User: The target is a DUF3108 domain-containing protein from a Marinimicrobia bacterium.

Target sequence: MGRLFLTFITSIFLIGQNYNVNVYGISVANANLVMDSATVQLNYKTEGIANVIWPAKNAYSTWFDTTHFAFNKFTKKIKQGPLNQSITIKMEDGMLEYKKSSKKRAKSTHNLFSLMARLRSDSALDLDTKWLEFDHEGVLYNSRFLLAGQDTLSLNGRQIPCNHFRMDIRRSSDESPFYDETDRLMRYAVNENTVRQIWVEQNGIRRIIQANIIANGFPFEIVIQND

Starting nanobody, numbered sequentially along the chain: QVQLVESVGGLVQPGDSLRLSCAASGPILSLFNLAWFRQVPGKEREFVSHIENKEFPEYADSVEGRFTISRDSAKRTVYLQMNTLAPEDTAAYYCAAQFFFAVVSVKENNYASWGQGTLVTVSS

Advisor: All structures and binding effects discussed here are computed predictions, not experimental findings.

User: Characterise the binding outcome of L31I+F56Y+A112G.

Advisor: Predicted binding is greatly impaired. In the starting nanobody, Leu31 in CDR1 rests against target Val23 and Tyr24, Phe56 in CDR2 meets target Asn216, and Ala112 in CDR3 grazes target Trp54. The mutant cannot be placed reliably, so contacts do not explain why these modest changes cost so much.

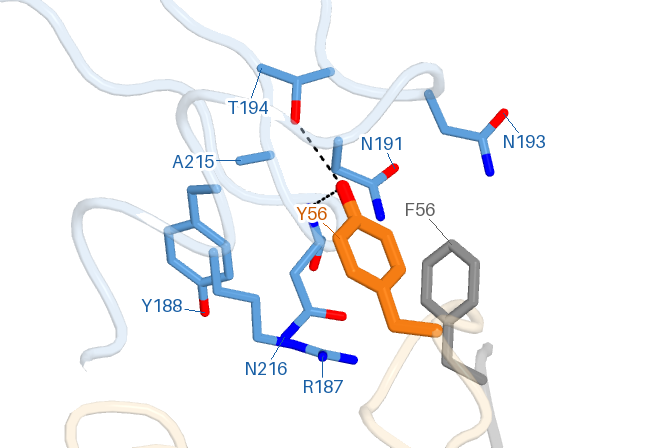
F56Y, with the old side chain gray, the new one orange, and target residues including Arg187, Tyr188 and Asn216 blue. The close-ups each come from a single predicted structure, whose polar contacts are dashed; the text follows the consensus of the predictions, so the two can differ.

User: Would F100P+V103P+N109Q be predicted to bind less well than the starting design?

Advisor: Yes, much weaker binding is predicted, with no dependable bound structure. Originally, binder Phe100 and Val103 pack against the target and form backbone hydrogen bonds to its Arg184, while binder Asn109 touches target Pro82. Proline lacks an amide hydrogen and restricts the backbone, so two of them plausibly distort CDR3.

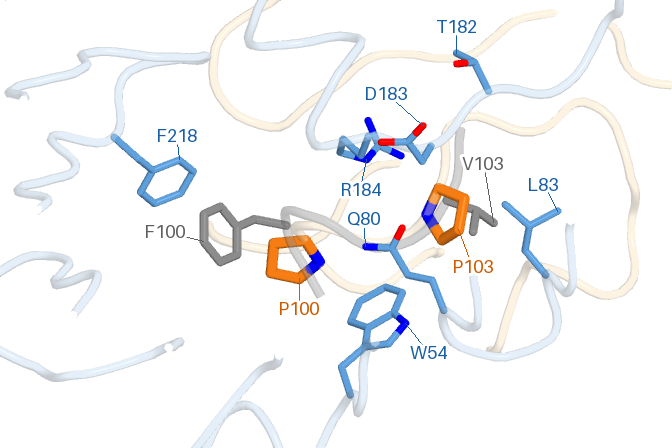
V103P and F100P, with target Gln80, Leu83, Arg184 and Phe218.

User: How does E52Y+F99L+F101R fare against the current lead?

Advisor: It is predicted to fare far worse, so the starting design stays. There, binder Glu52 forms a salt bridge with target Arg184, Phe99 covers target Ala50 and Trp54, and Phe101 meets target Val28, Tyr44 and Thr46. The mutant's placement is uncertain, but losing the bridge, shrinking a hydrophobic contact and burying a charge could each contribute.

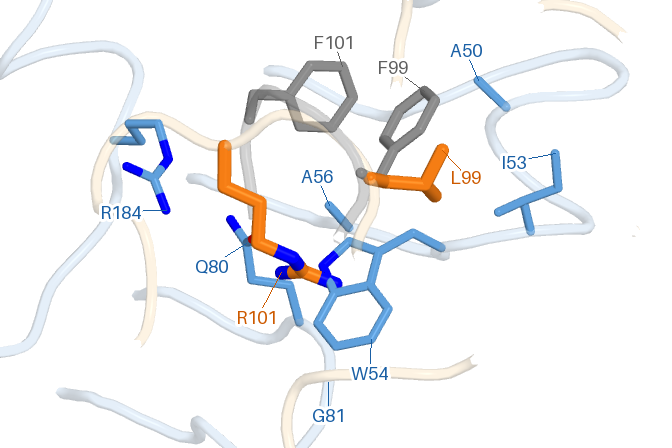
F101R and F99L laid onto the earlier pose, with target Ala50, Ile53, Trp54 and Arg184.

User: What happens to binding with F101L?

Advisor: It is predicted to rise sharply, making this the current lead. Binder residue 101 trades target Val28, Tyr44 and Thr46 for Leu185, Tyr188 and Phe220. Leucine may fit this hydrophobic pocket more comfortably than a rigid ring. The gain comes despite binder Ser105 and Lys107 losing their hydrogen bond and salt bridge to target Glu181.

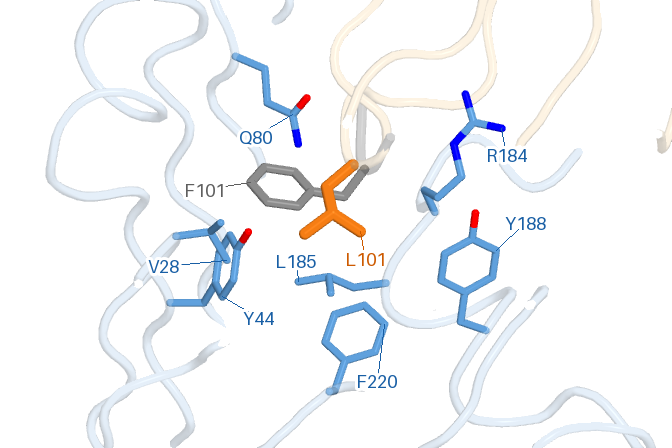
F101L, with target Val28, Tyr44, Leu185, Tyr188 and Phe220.

User: Is S30G+P57T+A112V an improvement over the current lead?

Advisor: Yes, a predicted improvement, and all three substitutions carry forward. Binder Val112 sits against target Trp54, which alanine only skimmed. Binder Gly30 largely gives up serine's contact with target Tyr24, and position 57 has no lasting target contact either way. The added hydrophobic contact is a plausible cause, though no substitution is tested alone.

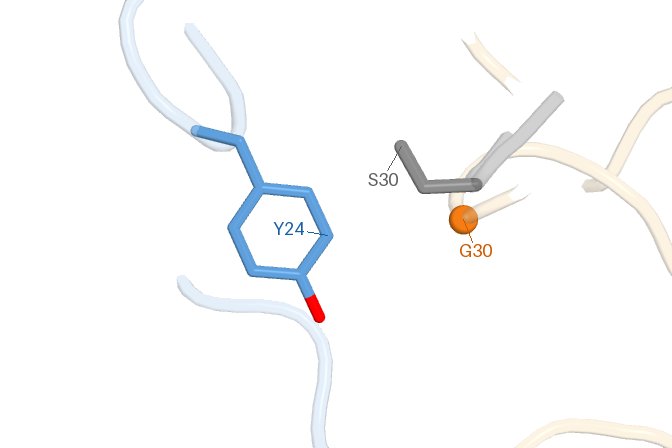
S30G, with target Tyr24.

User: Any binding penalty from N53D+V103E+N110P?

Advisor: Yes, a large predicted penalty. In the lead, binder Asn53 hydrogen-bonds to the backbone of target Asn216, Val103 lies against target Gln80 and Leu83, and Asn110 meets target Trp54 and Pro82. No convincing complex emerges for the mutant. Placing carboxylates at packed positions may be costly, and proline may strain CDR3.

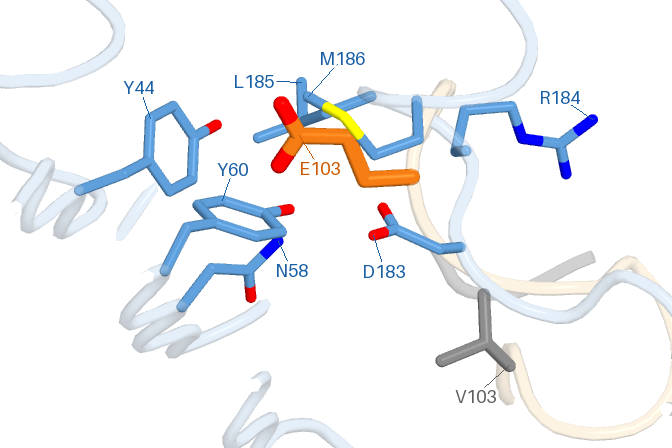
V103E laid onto the earlier pose, with target Tyr44, Asp183, Arg184 and Leu185.

User: Characterise the binding outcome of F99N.

Advisor: Modelled binding is severely impaired, with no reliable docking. Binder Phe99 covers a hydrophobic patch formed by target Ala50, Ile53 and Trp54, which a small, polar asparagine presumably cannot do. Because the substitution comes alone, the loss belongs to this position.

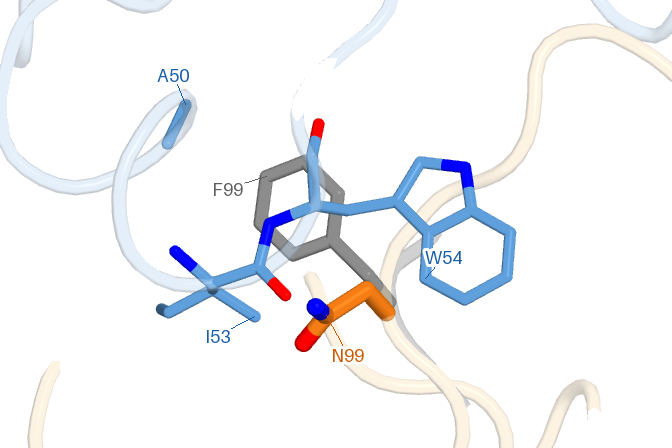
F99N laid onto the earlier pose, with target Ala50, Ile53 and Trp54.

User: Would G30T+F56L+L101V be expected to bind less well than the current lead?

Advisor: Yes, far weaker binding is expected. Binder Leu101 presses against target Val28 and Phe220 in this lead, whereas valine only brushes the pocket walls. Binder Phe56 rests on target Arg187 and Asn216, but leucine hardly reaches the latter. Binder position 30 remains marginal. The smaller side chains at 56 and 101 probably leave gaps.

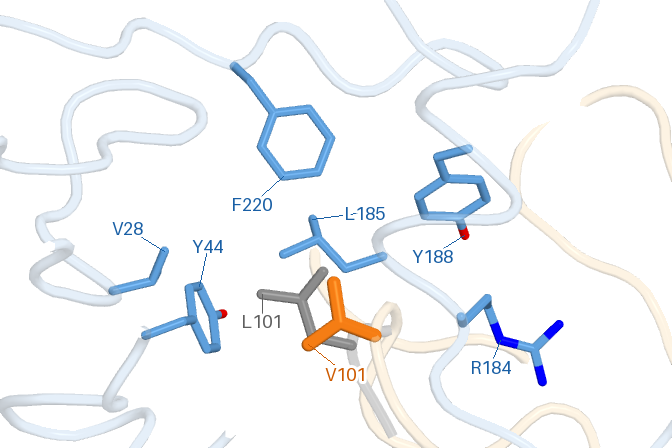
L101V, with target Val28, Tyr44, Tyr188 and Phe220.

User: Briefly, how does K54P+F56N+F100I fare against the current lead?

Advisor: It fares much worse in the prediction. Binder Pro54 loses lysine's packing against target Asn216 and Gly217, along with a backbone hydrogen bond. Binder Asn56 hydrogen-bonds to target Asn216 but leaves Arg187. Binder Ile100 keeps target Val23 and Phe218 but misses Phe220. Both loops give up contacts, so the blame cannot be assigned to one substitution.

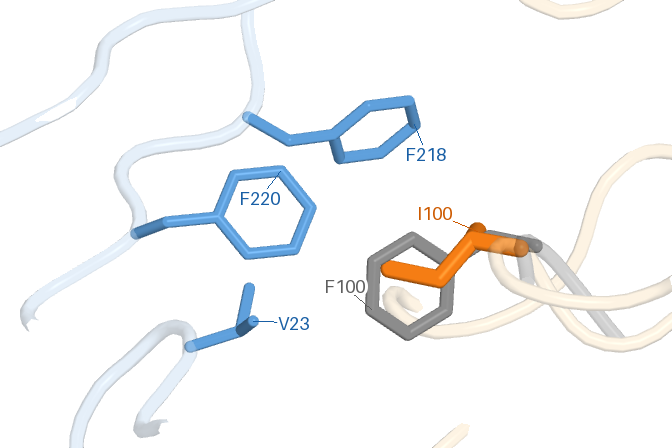
F100I, with target Val23, Phe218 and Phe220.

User: What happens to binding with F56P+F99Y+A102V?

Advisor: It is expected to drop steeply. Binder Pro56 loses target Arg187 and scarcely reaches Asn216. Binder Tyr99 and Val102 keep their predecessors' partners, including target Trp54, but binder Asn109 and Asn110 come away from target Pro82. The missing ring at 56 or extra bulk in CDR3 could be responsible.

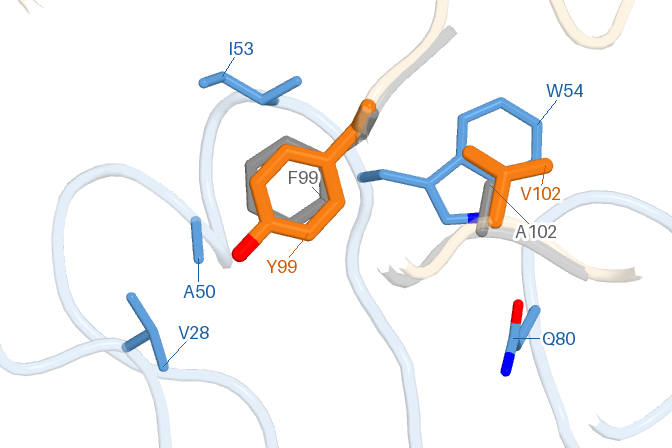
F99Y and A102V, with target Ala50, Ile53, Trp54 and Gln80.

User: Is G30L+L31K+F100H an improvement over the current lead?

Advisor: No, it is a large predicted step backward, without a trustworthy binding position. In the lead, binder Gly30 is peripheral, Leu31 contacts target Val23 and Tyr24, and Phe100 nestles among target Val23, Phe218 and Phe220. Charged lysine and polar histidine probably suit this nonpolar surface poorly.

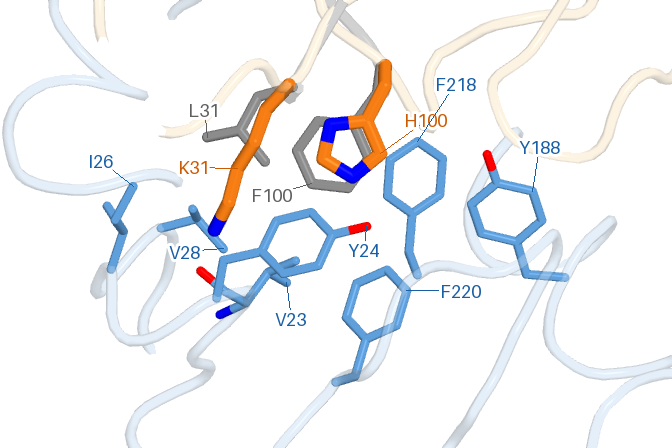
F100H and L31K laid onto the earlier pose, with target Val23, Tyr24, Phe218 and Phe220.

User: Any binding penalty from F100Q?

Advisor: Yes, a heavy computed penalty, and the complex no longer settles into a clear arrangement. Glutamine puts a polar amide where the binder's ring met target Val23, Phe218 and Phe220. This lone substitution suggests that Phe100 is a hydrophobic anchor, consistent with the mutants carrying proline, isoleucine or histidine there.

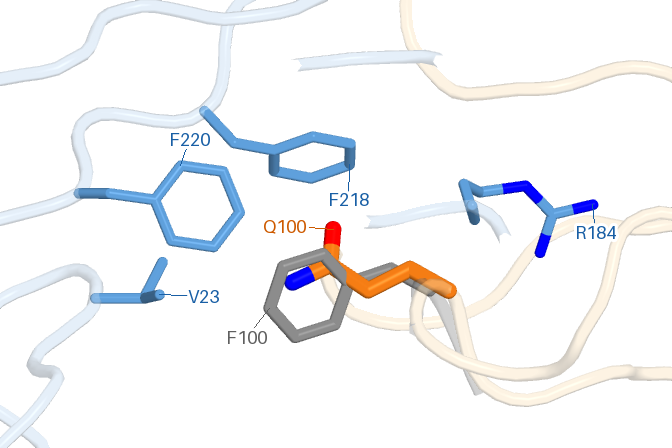
F100Q, with target Val23, Arg184, Phe218 and Phe220.

User: Characterise the binding outcome of I28Y+E55W+N110Y.

Advisor: Predicted binding improves, and this becomes the current lead. Binder Trp55 gives up glutamate's hydrogen bond to target Asn193 but spreads across target Asn191, Asn193, Thr194, Ala215 and Asn216, keeping its backbone bond to the last. Binder Tyr28 exchanges target Ile53 for Ile26 and Ile49, while binder Tyr110 adds target Leu83 to Trp54 and Pro82. The broad rings probably bury more surface, though their separate shares are unknown.

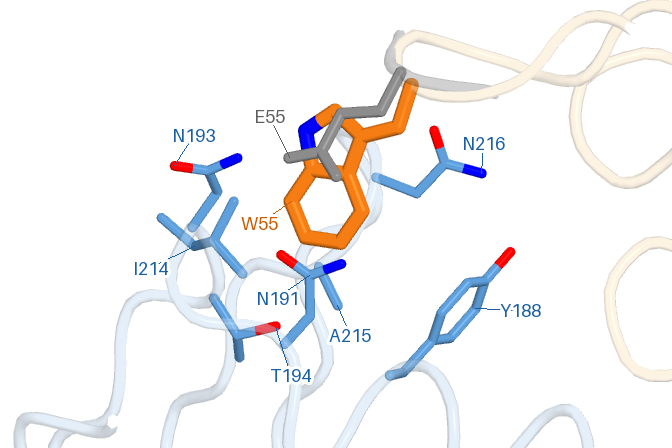
E55W, with target Asn191, Asn193, Thr194, Ala215 and Asn216.

User: Would V103T be predicted to bind less well than the current lead?

Advisor: Yes, weaker binding is predicted. Binder Thr103 keeps the backbone hydrogen bonds to target Gln80 and Arg184, but replaces valine's packing against Gln80 with another hydrogen bond. Binder Val104 also stops packing against target Thr182. The new bond may not repay the cost of stripping water from the hydroxyl.

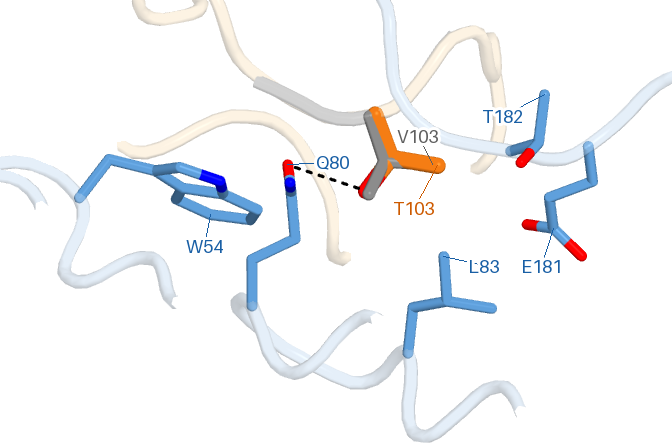
V103T, with target Gln80, Leu83, Glu181 and Thr182.

User: How does Q98R+V103I+N109E fare against the current lead?

Advisor: It is predicted to fare worse. Binder Gln98 hydrogen-bonds to target Arg184, whereas arginine brings a like charge close to it. Binder Ile103 adds contact with target Glu181 but loses the backbone bond to target Gln80, and binder Glu109 still touches target Pro82. Repulsion is a reasonable suspect, although it is not isolated here.

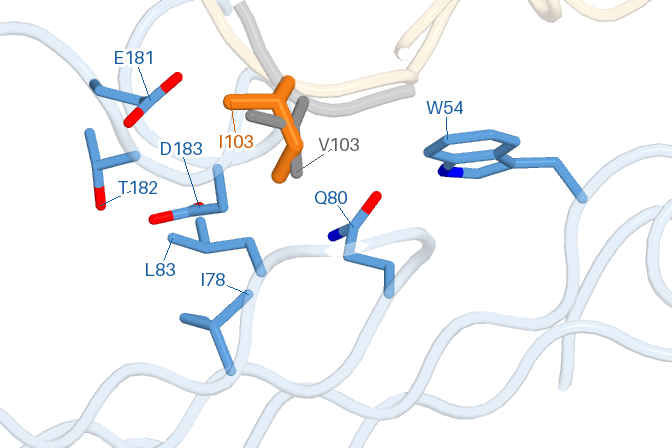
V103I, with target Gln80, Leu83, Glu181 and Thr182.

User: Which design is best overall?

Advisor: The nanobody carrying I28Y+S30G+E55W+P57T+F101L+N110Y+A112V. It is predicted to bind far better than the start, with a confidently modelled interface.

Its sequence: QVQLVESVGGLVQPGDSLRLSCAASGPYLGLFNLAWFRQVPGKEREFVSHIENKWFTEYADSVEGRFTISRDSAKRTVYLQMNTLAPEDTAAYYCAAQFFLAVVSVKENYYVSWGQGTLVTVSS

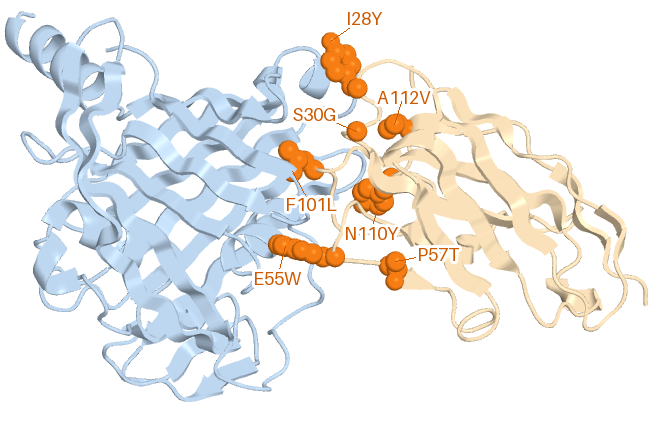
The final complex, with the target pale blue, the binder pale orange and side chains that differ from the start as orange spheres.

User: What does this target want from a binder?

Advisor: The predictions favor a hydrophobic CDR3 core: Phe99 against target Ala50, Ile53 and Trp54, Phe100 against target Val23, Phe218 and Phe220, and leucine rather than phenylalanine at 101, beside target Tyr188 and Phe220. Nonpolar valine suits binder position 103.

Target Arg184 is the polar hub, engaged by binder Glu52, Gln98 and the CDR3 backbone. Around this core, grouped substitutions support aromatic side chains at binder positions 28, 55 and 110, valine at 112, and keeping Leu31 and Phe56.

The clearest thing to avoid is a polar replacement at binder position 99, 100 or 103. Less certainly, since they appear only in combinations, the predictions disfavor prolines at contacting loop positions, positive charge beside target Arg184, and shrinking binder Phe56 or Leu101.